# Fitting a minibinder to CheD, swap by swap

A phenylalanine sits on a helix of the chemoreceptor glutamine deamidase CheD from Thermodesulfobacterium, among the leucines and loops that an 81-residue minibinder is designed to meet. Every structure and verdict here is a computed prediction, untested by experiment.

Target: MKVKVDMGQYQILKDKPVVLTTGFLGSGLAIGVVDKTKTQGGLCCFVLPYKDLDLEIEEGVTIFSGESLIPLFLEEIERSGISWGNAKIVVAGGGVYQNNPDFLNLTEVNLKIVKMMFKRYMIPEDQVIFRVGLNSGVKVEVDLEEKVVKIKIDGKEEKL

Starting binder: SLLKGKDLTPEEKIYNKHLGKVIRRYKKYQKKPTKKNLKKFNKTAEESKDVVKKLPDRLVKLFIKEAALLFNELPPVSPDN

Predicted complex (target, then binder):
Amino acid sequence: MKVKVDMGQYQILKDKPVVLTTGFLGSGLAIGVVDKTKTQGGLCCFVLPYKDLDLEIEEGVTIFSGESLIPLFLEEIERSGISWGNAKIVVAGGGVYQNNPDFLNLTEVNLKIVKMMFKRYMIPEDQVIFRVGLNSGVKVEVDLEEKVVKIKIDGKEEKL
Amino acid sequence: SLLKGKDLTPEEKIYNKHLGKVIRRYKKYQKKPTKKNLKKFNKTAEESKDVVKKLPDRLVKLFIKEAALLFNELPPVSPDN
Repeated sequence: MKVKVDMGQYQILKDKPVVLTTGFLGSGLAIGVVDKTKTQGGLCCFVLPYKDLDLEIEEGVTIFSGESLIPLFLEEIERSGISWGNAKIVVAGGGVYQNNPDFLNLTEVNLKIVKMMFKRYMIPEDQVIFRVGLNSGVKVEVDLEEKVVKIKIDGKEEKL
Repeated sequence: SLLKGKDLTPEEKIYNKHLGKVIRRYKKYQKKPTKKNLKKFNKTAEESKDVVKKLPDRLVKLFIKEAALLFNELPPVSPDN
């Protein structure tokens, strides 16, 4: 069973053999976390960097920025009892193409926000697998039962 | 998206001009990903950045939001040559 995580949102699930999935990510980033031993984990994705860019698209539905979303996601992961040392942590997306100047520095800024938040929550950078800046869009999946993160590009996948 | 209406302010017209050009040049590059079209997009992007930063804060934020959504929906494509 697949559960979709919408742009600017996150989900954390326990005791369910589900696959969390993003939609298509061009310049957007995803953070996937899966417990190495228990059937639990989470997935979030965002493309807007700063809190003052949070975008209400209809009543009660907001595309949250990284500044807003990431602390909520990381805090709820911790409250769920997932230890960072016993988790796979993957950051993926932020697609760029060769020799394209980053017009808004979106990937650079968004990645800096991710790293700043990891530092704030004492997540060592060397525990995190980064697959950022690929020259293609991706979909990211977190398989809670297999305990892997999958990065999908045009029908191919990397299993982490 | 572009702002709609008959009575846009001069600043809103500038916003529409530059966002519209960025959208068109990015979509053209994606449809025909040549180094020439990439160069045209990059030039448009830099010019638009310089102009848009002088607009009222509301329009600057809206431009950033629309561009970010565009780049997430229409992924980067490597040039052919």

All swaps are in the binder, and each variant is compared with the baseline, the best design so far.

## p.Ser1Gly and p.Val77Pro

Q: What do glycine and proline do in the terminal loops?

A: The variant ranks worse. Position 1 has no steady contact either way, while Pro77 loses valine's faint touch on CheD's Tyr97. Binder Phe71 and Asn72 also lose backbone hydrogen bonds to CheD's Ser27. Neither swap can be singled out.

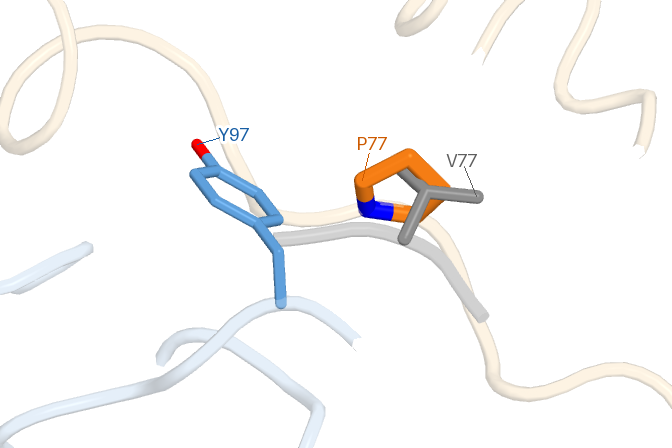
p.Val77Pro near CheD's Tyr97, with the old side chain gray, the new orange and target residues blue. Here and below, any dashes link polar atoms that lie close in one sampled model; the description keeps to bonds found in a majority of the models.

## p.Ile64Val

Q: What if this helix 3 residue loses a carbon?

A: Computed binding goes down. Isoleucine grazes CheD's Leu53 and Leu104, and valine, probably too short, keeps neither contact.

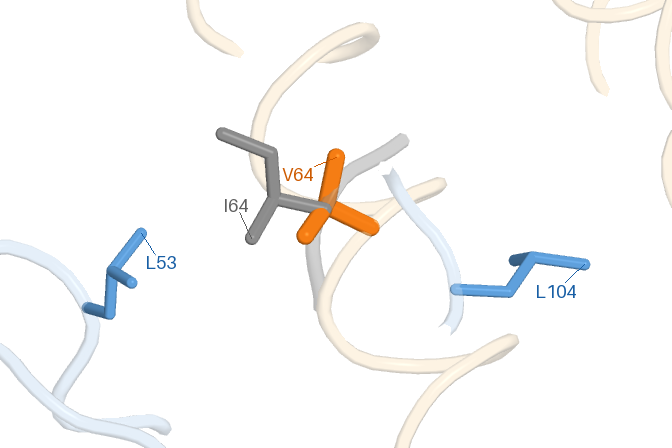
p.Ile64Val with CheD's Leu53 and Leu104.

## p.Phe63Met

Q: How does a flexible chain compare with a ring in helix 3?

A: They rank about the same. Phe63 only brushes CheD's Phe103, so methionine gives up little by missing it.

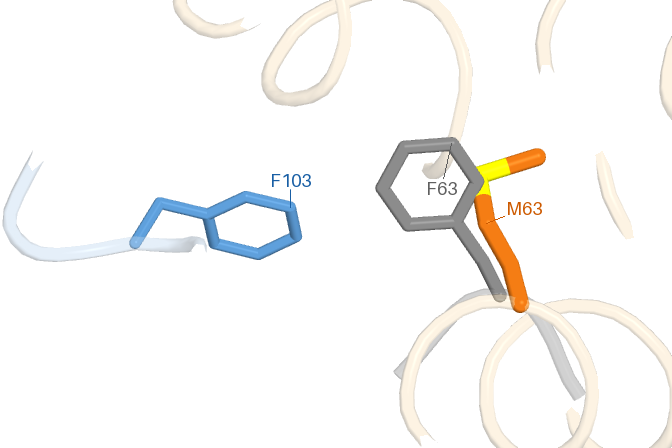
p.Phe63Met with CheD's Phe103.

## p.Lys49Phe

Q: What happens when a helix 2 lysine turns aromatic?

A: This is a predicted gain, and the new baseline. Both side chains lie against CheD's Phe103, but an uncharged ring plausibly suits that greasy partner better. Binder Ala67 now meets Phe103 too, and binder Lys65 hydrogen-bonds to the backbone of CheD's Asp54.

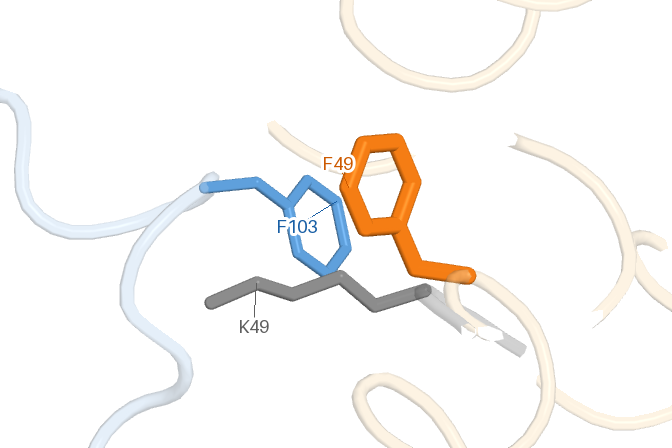
p.Lys49Phe with CheD's Phe103, the old binder laid onto the new pose.

## p.Ala68Thr and p.Asn72Arg

Q: How do two larger residues fare in helix 3?

A: The variant ranks far worse, with no reliable placement on the target. Ala68 lightly touches CheD's Val47, Leu48, Leu104 and Leu106, while Asn72 hydrogen-bonds to the backbone of CheD's Phe24 and Gly26–Gly28. Either replacement could crowd its site.

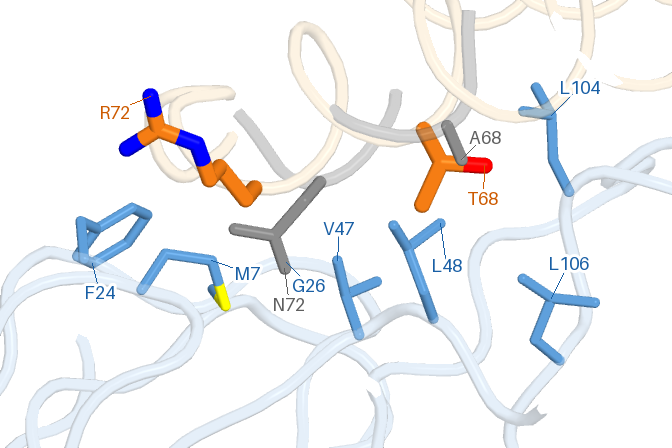
p.Ala68Thr and p.Asn72Arg with target residues including Gly26, Val47 and Leu104.

## p.Tyr26Phe

Q: What does removing a helix 1 hydroxyl do?

A: Computed binding holds level. Neither ring steadily touches the target in this baseline. Binder Pro76 sheds some contacts, apparently at little cost.

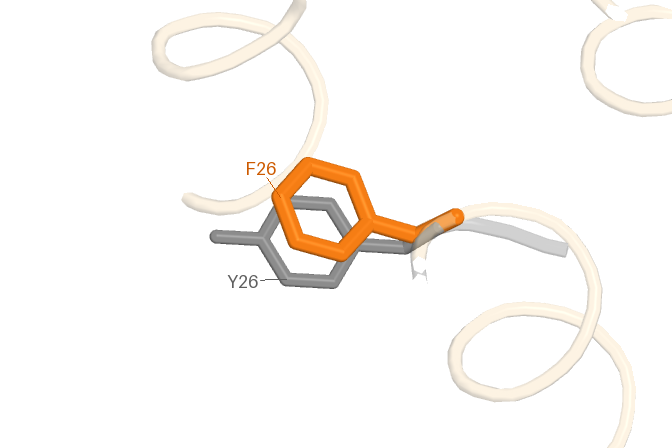
p.Tyr26Phe, with no target residue close enough to draw.

## p.Ala68Arg and p.Phe71Ala

Q: What if bulk moves from position 71 to 68?

A: The result is a large predicted loss. Arg68 reaches CheD's Leu48, Leu104 and Leu106 and hydrogen-bonds to the Phe103 backbone. Phe71 rests on CheD's Ser27, Tyr97, Asn100 and Leu104, whereas alanine keeps only Leu104. A charge among leucines or the missing ring could be responsible.

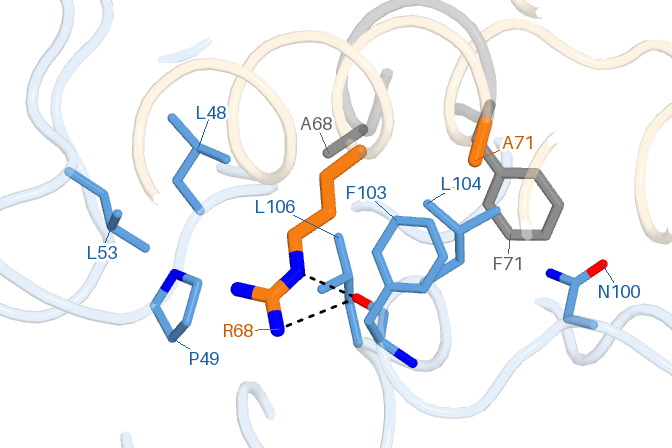
p.Ala68Arg and p.Phe71Ala with target residues including Leu48, Phe103 and Leu104.

## p.Ala67Leu

Q: How does leucine compare with this helix 3 alanine?

A: It makes a poorer predicted binder. Leucine adds CheD's Leu104 to the existing Phe103 contact, but binder Ala45 and Phe63 lose Phe103. The extra bulk may push these neighbors away.

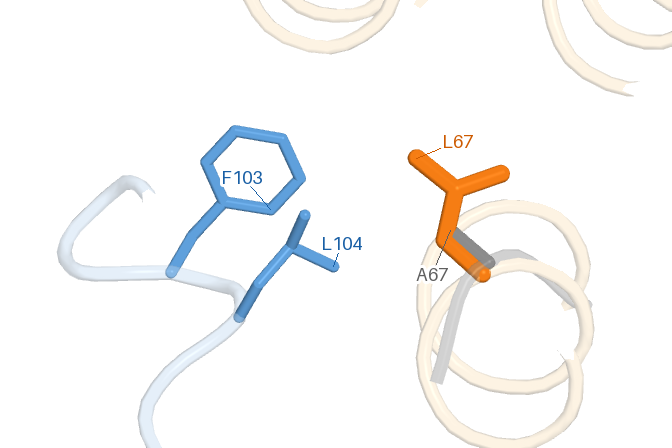
p.Ala67Leu with CheD's Phe103 and Leu104.

## p.Phe41Leu and p.Glu46Met

Q: What comes of two aliphatic replacements in helix 2?

A: The variant is less likely to bind, by the model. Leu41 loses the ring's light touch on CheD's Leu104, and Met46 meets CheD's Pro101 as glutamate does. Binder Phe71 slips off CheD's Ser27 and Tyr97. The swaps' effects cannot be separated.

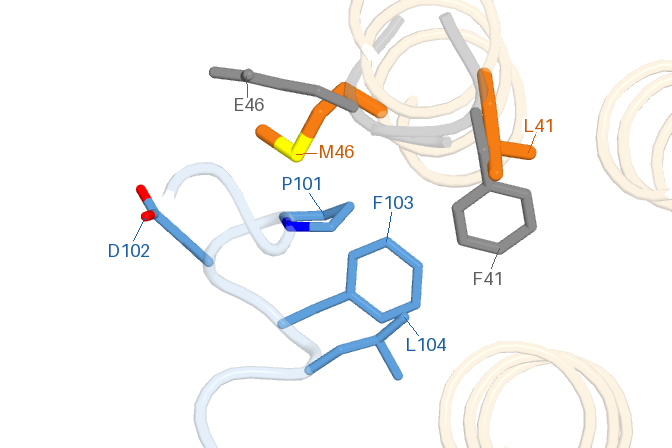
p.Phe41Leu and p.Glu46Met with CheD's Pro101–Leu104.

## p.Phe71Tyr and p.Asn72Asp

Q: What do a hydroxyl and an acid do at the end of helix 3?

A: Computed binding drops sharply. Tyr71 gains a hydrogen bond to CheD's Asn100 but loses Tyr97. Asp72 still bonds to the backbone of CheD's Gly26–Gly28, but no longer to Phe24. Tucking a charge there may be costly, though tyrosine could also be responsible.

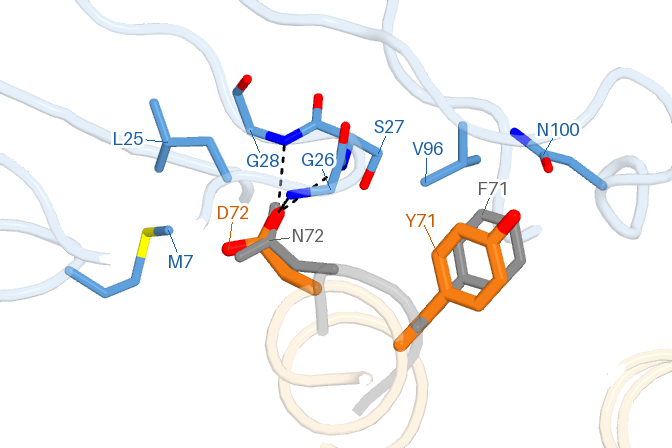
p.Phe71Tyr and p.Asn72Asp with target residues including Gly26–Gly28 and Asn100.

## p.Phe63Thr

Q: How does threonine fare at position 63?

A: It ranks far worse. In this baseline Phe63 rests against CheD's Phe103, which threonine misses and binder Ala45 also loses. Methionine was tolerated on the earlier baseline without that contact, so threonine's small size, polarity or weaker helix preference may also matter.

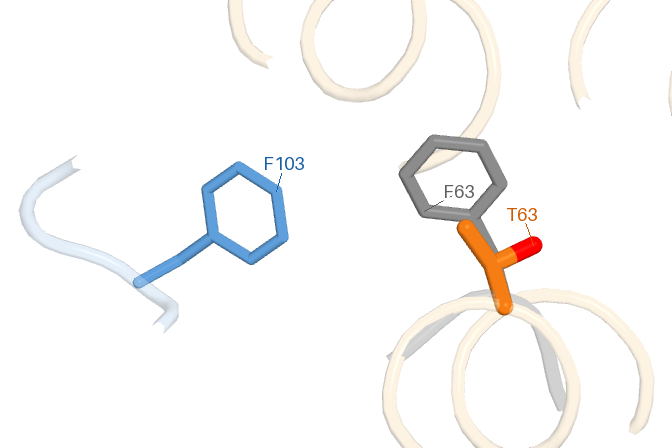
p.Phe63Thr with CheD's Phe103.

## p.Phe71Glu

Q: What if the ring at 71 becomes an acid?

A: The predicted loss is large. Glutamate hydrogen-bonds to CheD's Ser27 and still touches Tyr97 and Leu104, but loses Asn100. A carboxylate probably substitutes poorly for a broad nonpolar face here.

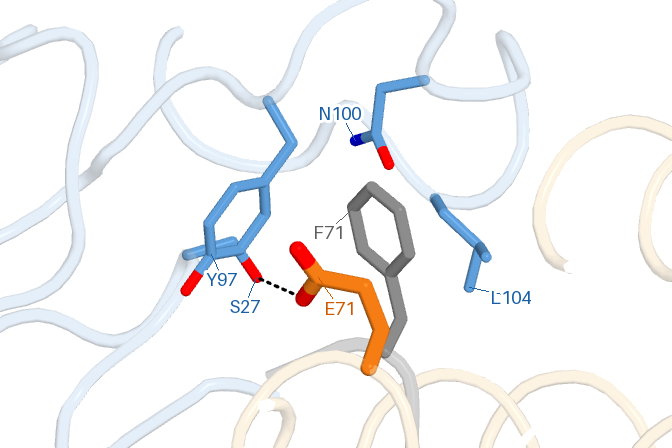
p.Phe71Glu with CheD's Ser27, Tyr97, Asn100 and Leu104.

## p.Asn72Leu and p.Pro75Met

Q: How do nonpolar swaps fare where helix 3 meets the tail?

A: The variant is a far poorer predicted binder, with no trustworthy pose. Leucine lacks asparagine's amide for bonding to the target backbone and may fit awkwardly. Methionine replaces a rigid proline that skims CheD's Phe24 and Tyr97. Either could explain the result.

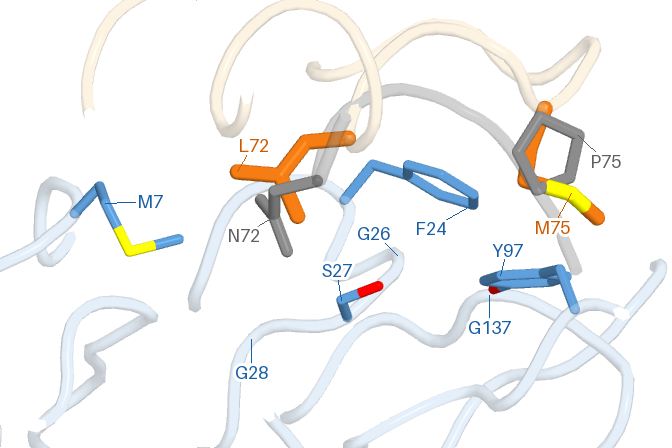
p.Asn72Leu and p.Pro75Met with target residues including Phe24, Gly26 and Tyr97.

## p.Asn72Arg and p.Pro76Ile

Q: What happens when arginine at 72 accompanies a tail swap?

A: Computed binding falls steeply, and the pose is uncertain. Pro76 normally nestles against CheD's Gly95, Tyr97 and Asn135–Gly137. Both variants carrying Arg72 lack a dependable pose, which suggests it is too large, though neither isolates it.

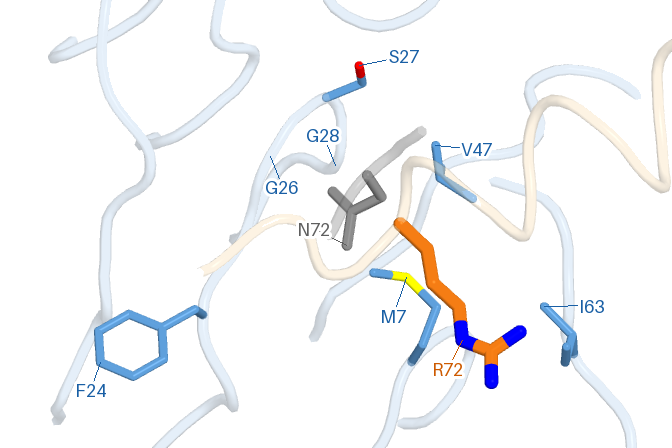
p.Asn72Arg with target residues including Met7, Gly26 and Val47.

## p.Asn72Ala

Q: What does alanine alone do at 72?

A: The ranking is essentially unchanged, and the baseline keeps asparagine. Alanine gives up the side-chain hydrogen bonds but touches CheD's Met7 and Val47, and its backbone bonds to CheD's Gly26 and Gly28. A compact, neutral residue seems to matter more than the amide.

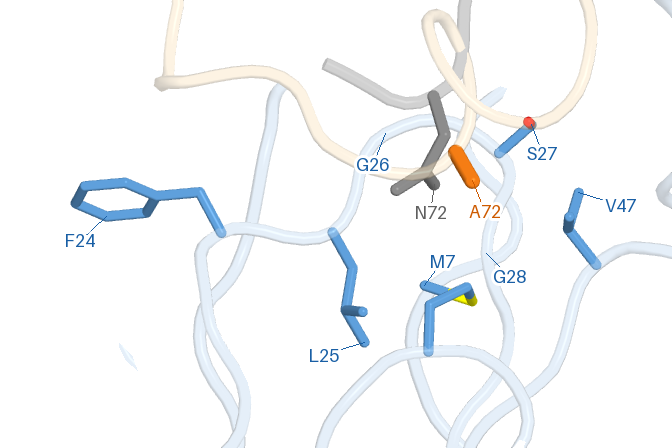
p.Asn72Ala with target residues including Met7, Gly26, Gly28 and Val47.

## p.Ala67Ser and p.Val77Pro

Q: What does serine in helix 3 do alongside proline in the tail?

A: The pair ranks better and becomes the baseline. Ser67 stays against CheD's Phe103, while Pro77 loses valine's slight contacts with CheD's Val96, Gln98 and Asn135. The contacts do not explain the gain. Pro77 also appeared in a lower-ranked variant, and neither swap is tested alone.

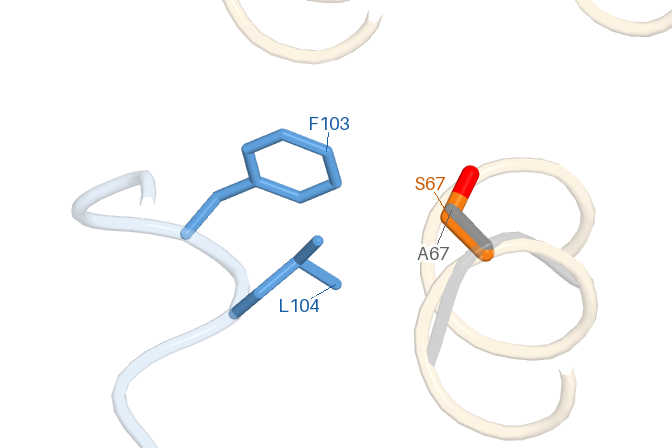
p.Ala67Ser with CheD's Phe103 and Leu104.

## p.Phe49Tyr and p.Leu74Tyr

Q: What do tyrosines do in helix 2 and the tail?

A: The variant is much less likely to bind, by the model. Tyr49 still meets CheD's Phe103, but Tyr74 loses the backbone hydrogen bond that Leu74 makes to CheD's Tyr97. That bond also vanishes with p.Asn72Ala at no clear cost, so the added hydroxyl or bulk may matter more.

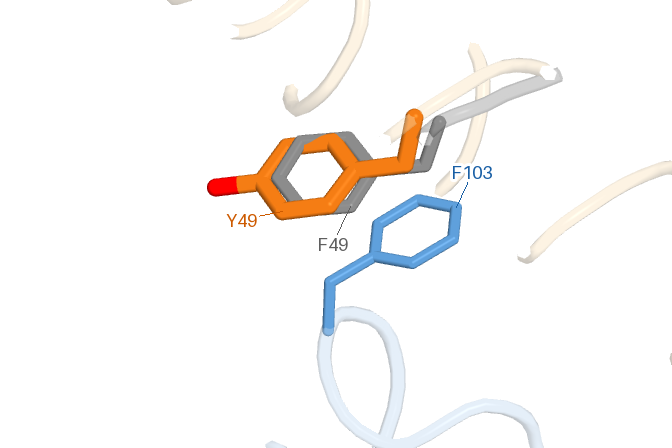
p.Phe49Tyr with CheD's Phe103.

## The resulting design

The best design carries p.Lys49Phe, p.Ala67Ser and p.Val77Pro. It ranks far better than the start, with a confidently predicted interface.

Final binder: SLLKGKDLTPEEKIYNKHLGKVIRRYKKYQKKPTKKNLKKFNKTAEESFDVVKKLPDRLVKLFIKESALLFNELPPPSPDN

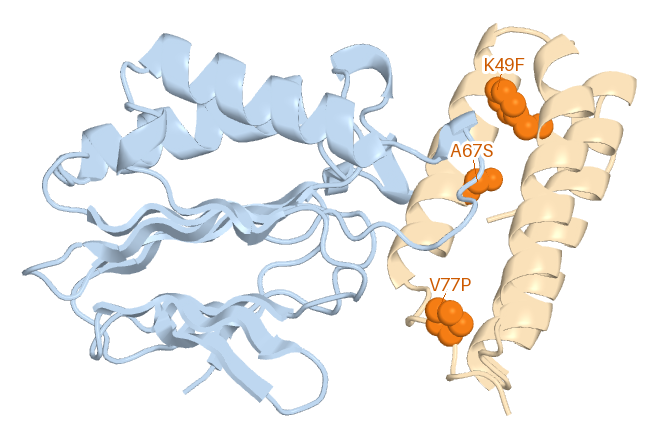
The final complex, with CheD pale blue, the binder pale orange and changed side chains as orange spheres.

## What CheD wants from a binder

The predictions favor surrounding CheD's Phe103 with binder phenylalanines at 49 and 63 and small residues at 45 and 67. They also favor binder Phe71 against CheD's Ser27, Asn100 and Leu104, and a compact, neutral residue at 72, asparagine or alanine, beside CheD's Gly26.

The modelled interface is rounded out by binder Lys61 forming a salt bridge with CheD's Asp52, binder Lys65 lying along CheD's Leu53 and Leu55, and binder Leu74 and Pro76 meeting CheD's Tyr97.

Single swaps argue against threonine at 63, valine at 64, leucine at 67 and glutamate at 71. Paired swaps suggest, less firmly, avoiding bulk or charge at 68 and 72.